The target is a rhodanese-related sulfurtransferase from Marinobacter.

Target sequence: MEQVITKKVQPEQVHERVAAGAVLVDVREHDYYSRFHLPEAINISVRAINLQAPDVLTDRDQEIICYCNGGTRGPRAAKALMELGYRNVAVLDGGLRRSMSMFEGQ

Starting binder sequence: QLSAEEADKLPPAELARIGDEISRAYGASKYSALSMPARARAVREELGISQRTFDKGFDALDQKEDEIEQAKERRERQ

Structure prediction before any mutation:
């Protein structure tokens, strides 16, 4: 049985991917999302994916890019989405933390 | 202000507390006009922490939140 390999998207690719139709999904609990989140992100917490994703993410072929603070919850969220039949799921490499630090010193 | 070596010695619970402080400070309206990296730098300066402590705190918060969520999921399935 093969190990699940989660696709990774780099922070610098996010704007281009969203412009091409990808949905950026913040998988943290709503309180943390409401404090701040990446531009363009919607919120579906990991534990809410099974109940909420079918109503919000209606296109099973659309690219979905999940993220959390770092790298713990993104992969769990991606697995749950793939189990629901979403065919194009990726995780933002390094989460919010890397995005917050990546452009330091521009 | 904590050095990188001092950050390596902090217990996970303290790191997670720092992560929550970072999250609250980062979301504060006084920083809303700053770019993401500039805002992160301002938060580090406000809290008096190094980049390493910032990273470790945010990671520890992520881990703690994941543990809480998994515990909630188990209770809901019982």
């Amino acid at each position: 049985m093969e190990q699940v390999i989660t696709k990774k998207v780099q922070p610098e690719q996010v704007h281009e991917r969203v412009a091409a139709g990808a949905v950026l999904v913040d998988v943290r609990e709503h309180d943390y999302y409401s404090r701040f989140h990446l531009p363009e992100a919607i919120n579906i917490s990991v534990r809410a994916i099974n109940l909420q994703a079918p109503d919000v993410l209606t296109d099973r072929d659309q690219e979905i890019i999940c993220y959390c603070n770092g790298g713990t919850r993104g992969p769990r969220a991606a697995k749950a989405l793939m189990e629901l039949g979403y065919r194009n799921v990726a995780v933002l490499d390094g989460g919010l933390r890397r995005s917050m630090s990546m452009f330091e010193g521009q | 202000q904590l050095s990188a070596e001092e950050a390596d010695k902090l217990p996970p619970a303290e790191l997670a507390r720092i992560g929550d402080e970072i999250s609250r400070a980062y979301g504060a309206s006084k920083y809303s006009a700053l770019s993401m990296p500039a805002r992160a730098r301002a938060v580090r300066e406000e809290l008096g922490i190094s980049q390493r402590t910032f990273d470790k705190g945010f990671d520890a918060l992520d881990q703690k939140e994941d543990e809480i969520e998994q515990a909630k999921e188990r209770r809901e399935r019982q």

All structures and effects described here come from computation, and none has been measured in an experiment.

The first mutant carries two substitutions, Y26→M and Q70→Y. The binder's Y26 rests against the target's F36 and M100, while its Q70 lies along the target's R76. Predicted binding is improved over the starting design, and this mutant becomes the reference. M26 keeps the same hydrophobic partners, whereas Y70 makes no lasting contact with the target. Flexible methionine may fit that greasy patch more easily than a rigid ring, but the two substitutions cannot be credited separately.

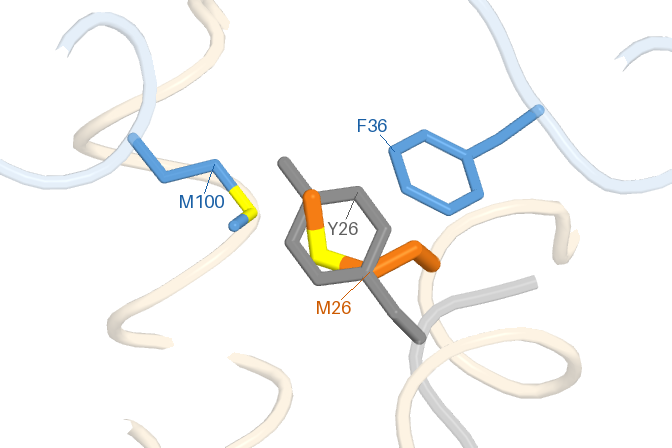
Y26→M beside the target's F36 and M100, with the old side chain in gray, the new one in orange and target residues in blue. Dashes in these pictures mark polar contacts in a single prediction; only those that persist from model to model count as bonds in the text.

E65→P replaces a glutamate in the binder's fourth helix that touches the target's Y32, hydrogen-bonds to N69 and forms a salt bridge with R73. The mutant is predicted to bind more weakly and is set aside. Proline holds none of these contacts, and since it lacks a backbone amide hydrogen, it probably disturbs the helix too.

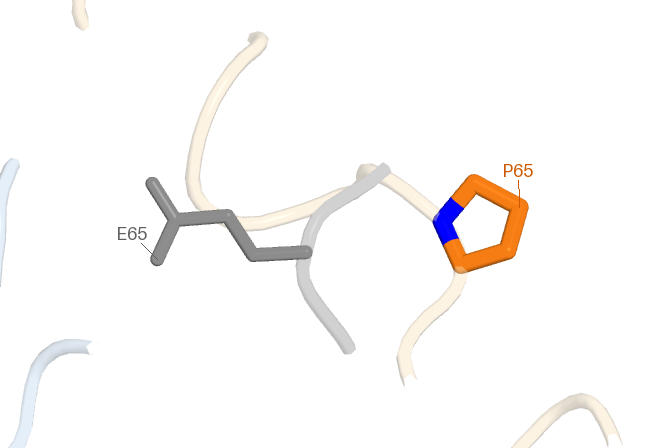
E65→P, with the old binder superimposed on the new pose.

On the same helix, F58→I exchanges a ring that nestles among the target's F36, N69, L96, R97 and M100. Predicted binding is reduced, so F58 stays. Isoleucine reaches only N69 and M100. It is still hydrophobic, but seems too small to fill the space the ring occupies.

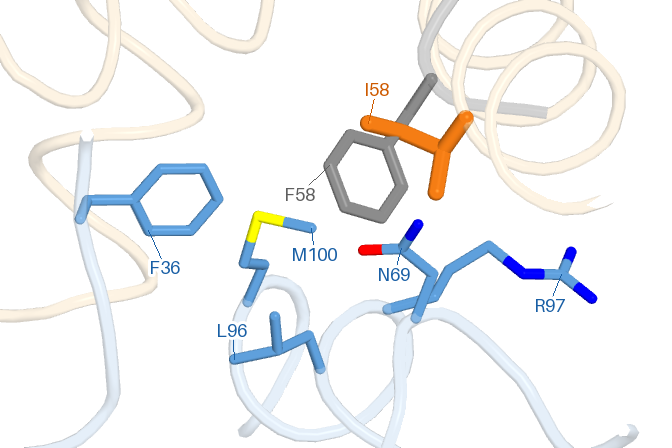
F58→I among the target's F36, N69, L96, R97 and M100.

R24→Q, in the binder's second helix, removes a positive charge that sits against the target's equally positive R35. Predicted binding is essentially unchanged, and the reference keeps R24. Glutamine still touches R35, without the like-charge pairing. Any repulsion there was probably mild, as it can be where water screens the charges.

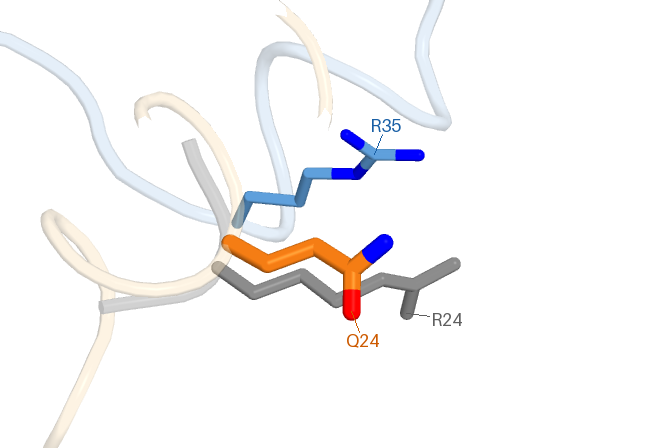
R24→Q next to the target's R35.

P37→W and A38→N come together in the binder's third helix. P37 touches the target's M100 and M102, while A38 has no regular partner. The pair is predicted to be tolerated, with no clear gain, and is not carried forward. W37 lies along the target's S101, M102 and F103 but leaves M100, and N38 finds no partner either. The large ring may simply trade one patch of surface for another.

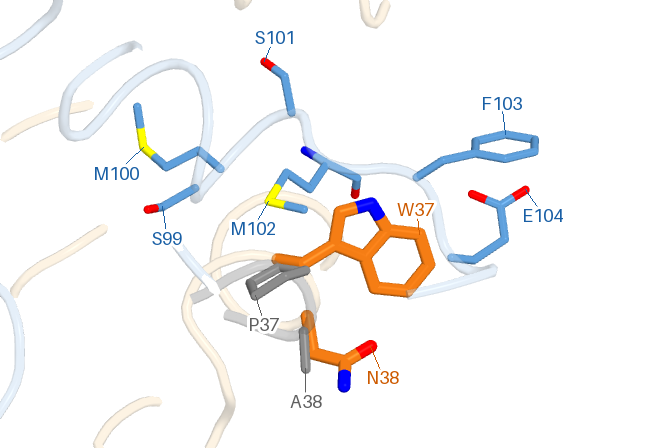
P37→W and A38→N near the target's stretch from S99 to E104.

D62→K reverses the charge of a binder aspartate that hydrogen-bonds to the target's N69 and pairs with R73. Predicted binding is weaker, and the substitution is dropped. Lysine brushes the target's N69 and G70 but makes neither the hydrogen bond nor the salt bridge. A long, positive side chain is probably unwelcome so near the target's R73 and R97.

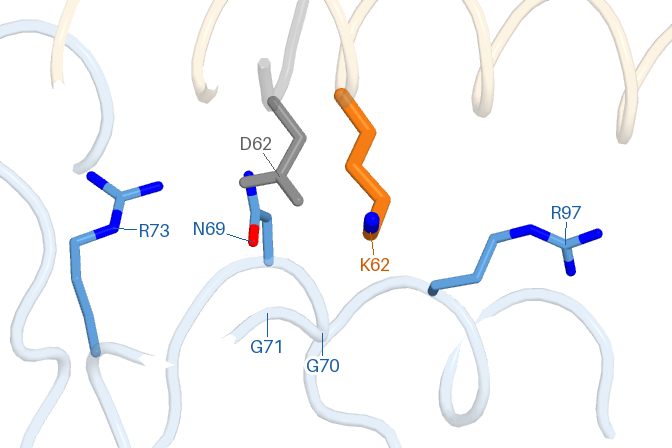
D62→K with the target's N69, G70, G71, R73 and R97.

S23→T adds a methyl group to a binder serine that hydrogen-bonds to the target's R35. By the model, this mutant is less likely to bind, so serine remains. Threonine touches the target's Y32, R35 and F36, but the hydrogen bond is gone, as is the bond from the binder's E65 to the target's N69. The extra bulk may turn the hydroxyl away and nudge the binder out of position.

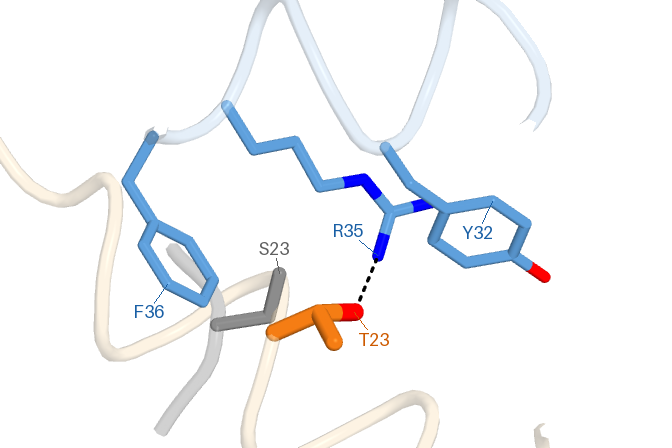
S23→T beside the target's Y32, R35 and F36.

D59→N neutralizes an aspartate in the binder's fourth helix that forms a salt bridge with the target's R97. The substitution is predicted to be advantageous and joins the reference. N59 hydrogen-bonds to R97, which now pairs with the binder's D62 and lets go of its D55. One reading is that this stretch has more acids than it needs, and a neutral amide lets the arginine settle into a better arrangement.

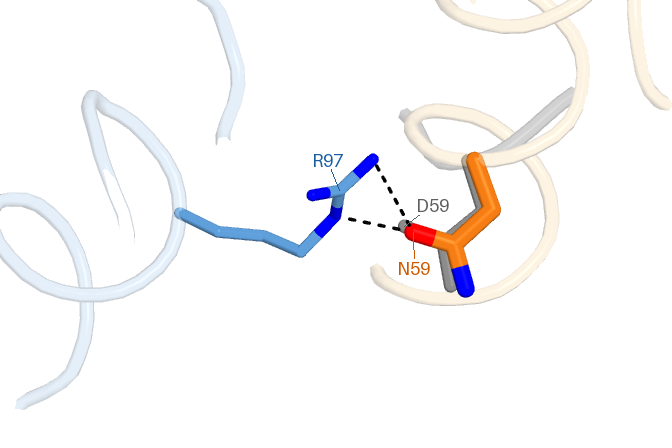
D59→N facing the target's R97.

L61→K puts a charged side chain where the binder's leucine leans on the target's Y32. Predicted binding is much weaker, and L61 is retained. Lysine still touches Y32 and even hydrogen-bonds to it, but the binder's neighboring D62 loses its bonds to the target's N69 and R97. The new hydrogen bond apparently cannot make up for the close nonpolar fit of leucine.

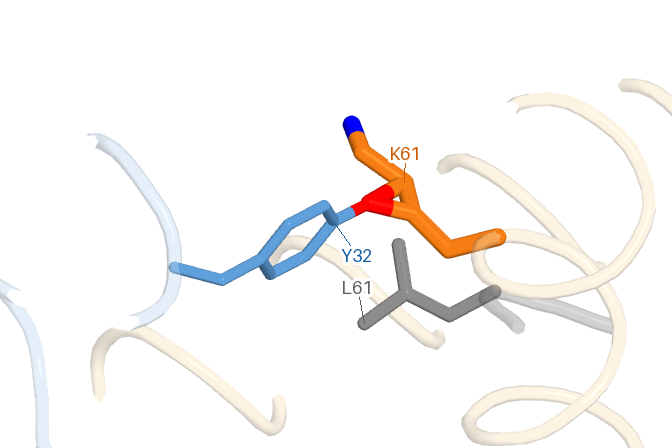
L61→K against the target's Y32.

Farther along that helix, E73→D shortens a binder glutamate that forms a salt bridge with the target's R76. This mutant is predicted to bind more tightly and becomes the reference. D73 gives up the bridge and rests against the target's R47. Contact with R47 may be worth more here than pairing with R76, though the contacts do not fully explain the gain.

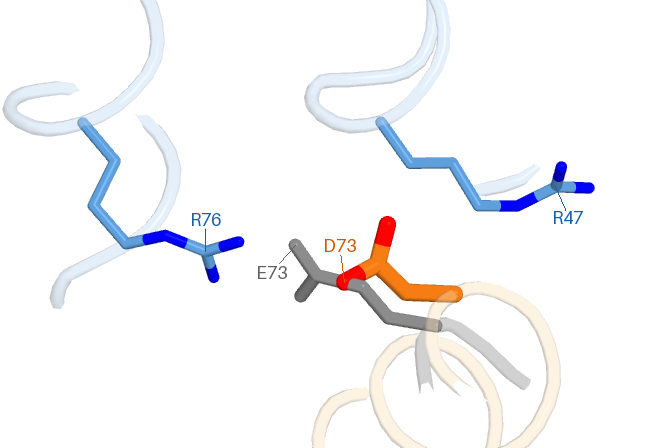
E73→D with the target's R47 and R76.

E65→Q keeps the shape of the binder's glutamate but removes the charge from a side chain that engages the target's Y32, N69 and R73. Predicted binding is sharply reduced, so E65 stays. Glutamine retains only the contact with Y32, and salt bridges to the target's R76 and R97 disappear elsewhere. Because glutamine suits a helix well, the result points to the carboxylate itself, which proline also lacked.

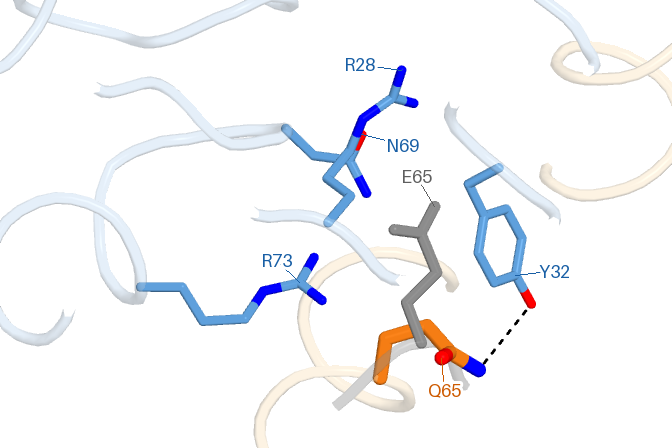
E65→Q among the target's R28, Y32, N69 and R73.

L61→I swaps the binder leucine that rests on the target's Y32 for its isomer. The substitution is predicted to be severely damaging and is discarded. Isoleucine still meets Y32, but the binder's S23 loses its hydrogen bond to the target's R35, and its D62 comes away from N69 and R73. Branching next to the backbone may shift how the helix sits. Taken with the lysine result, this suggests that leucine's exact shape matters.

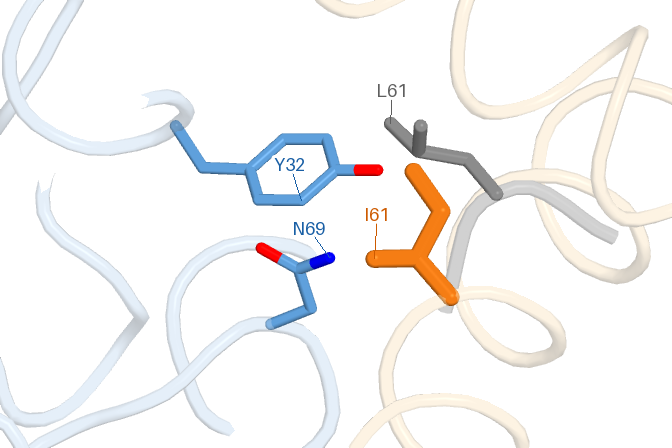
L61→I near the target's Y32 and N69.

P37→F and K72→W place aromatic rings at two distant binder sites. In the reference, P37 touches the target's M100 and E104, while K72 forms a salt bridge with E29 and lies against the like-charged R47. The model makes this mutant far less likely to bind, and neither substitution is kept. F37 spreads along the target's S101 to E104. W72 only grazes R47 and cannot pair with E29, and the binder's E76 loses its bridge to R47. Since a large ring at 37 was tolerated earlier, suspicion falls on W72, although it is not tested alone.

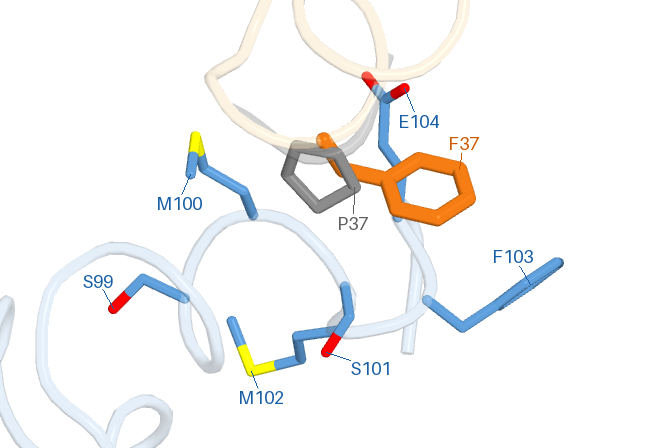
P37→F along the target's S99 to E104.

F54→L trims a ring in the binder's fourth helix that sits against the target's M100. Predicted binding drops steeply, and the reference keeps F54. Leucine still touches M100, so the direct contact explains little. However, the binder's P37 slips off M100 and its D62 loses bonds to the target's N69 and R97, which hints that the ring helps hold the surrounding helices in place.

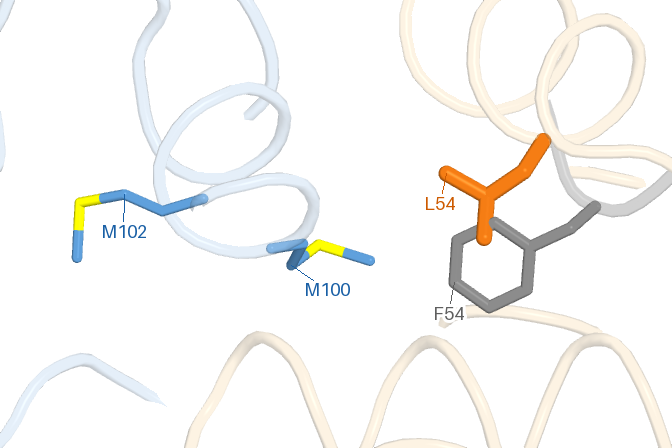
F54→L beside the target's M100 and M102.

K64→M and D66→P flank the binder's E65. K64 makes only glancing contact with the target's Y32, and D66 forms a salt bridge with R73. The mutant is predicted to bind far more weakly and is set aside. Neither new residue stays in touch with the target, and the binder's S23 and D62 lose their hydrogen bonds. A proline in mid-helix that also removes a salt bridge is the likelier cause, though a contribution from M64 cannot be excluded.

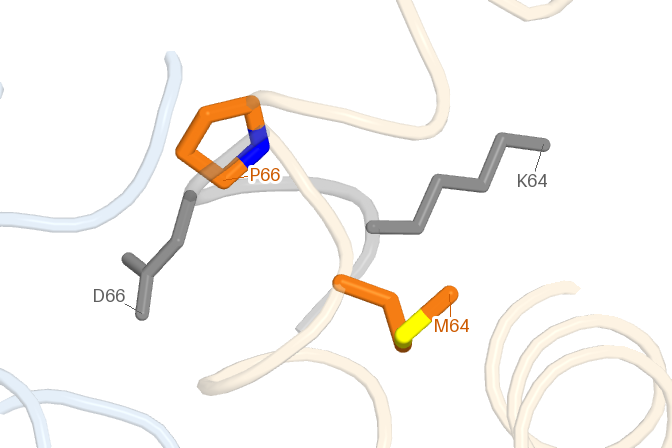
D66→P and K64→M, with the old binder overlaid on the new pose.

D62→S and D73→F replace two binder aspartates. D62 hydrogen-bonds to the target's N69 and pairs with both R73 and R97, while D73 rests on R47. Predicted binding is stronger, and both substitutions enter the reference. S62 hydrogen-bonds to N69 and R97 without carrying a charge, and F73 stays against R47, where an aromatic ring can lie along an arginine. Either could be behind the gain. Neither position seems to need an acid, and a small polar group at 62 appears to fit where lysine did not.

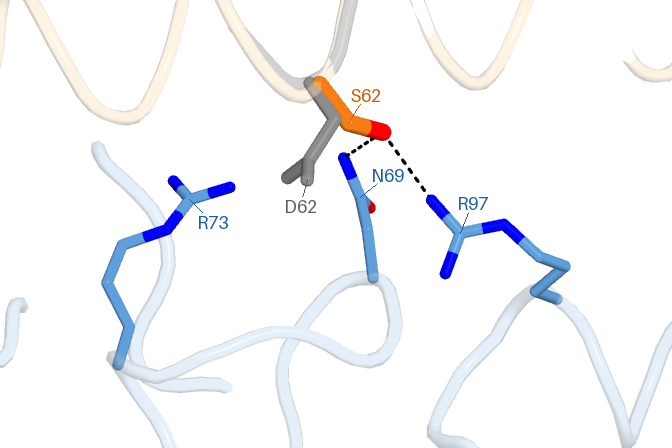
D62→S with the target's N69, R73 and R97.

That mutant is the best design overall. It differs from the start by Y26→M, D59→N, D62→S, Q70→Y and E73→F, and is predicted to bind much more tightly, with a confidently modelled interface.

Final binder sequence: QLSAEEADKLPPAELARIGDEISRAMGASKYSALSMPARARAVREELGISQRTFDKGFNALSQKEDEIEYAKFRRERQ

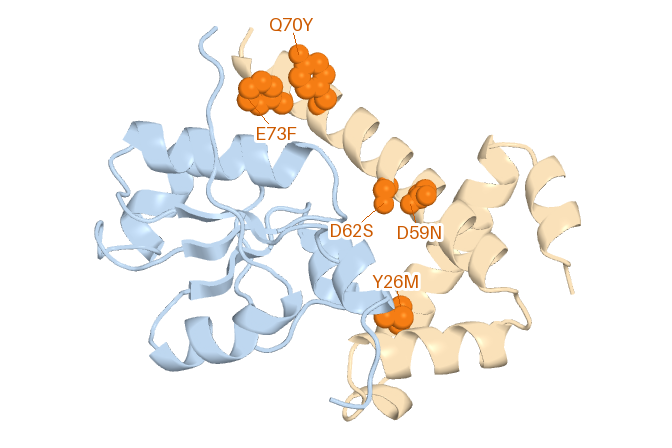
The whole final complex, with the target in pale blue, the binder in pale orange and the side chains that differ from the start as orange spheres.

For this target, the predictions favor a closely fitted hydrophobic center. The binder's F54, F58 and M26 cover the target's M100, with F58 and M26 also meeting F36, and the binder's L61 sits on the target's Y32. Positions 54 and 58 prefer phenylalanine to the smaller side chains tried, and 61 prefers leucine even to its isomer.

Around that center, the predictions favor a glutamate at binder position 65 for the target's N69 and R73, and a serine at 23 for the target's R35. K72, facing the target's E29, and D66, facing its R73, look worth keeping, though each was changed only as part of a pair. The target is rich in arginine, yet not every binder residue facing one needs to be acidic: the best design offers neutral hydrogen-bonding side chains at 59 and 62 to R97, and a ring at 73 to R47. Binder positions 24, 37 and 38 appear more forgiving. The predictions argue against prolines within the fourth helix, lysine at 61 or 62, and branching next to the backbone at 23, 58 or 61.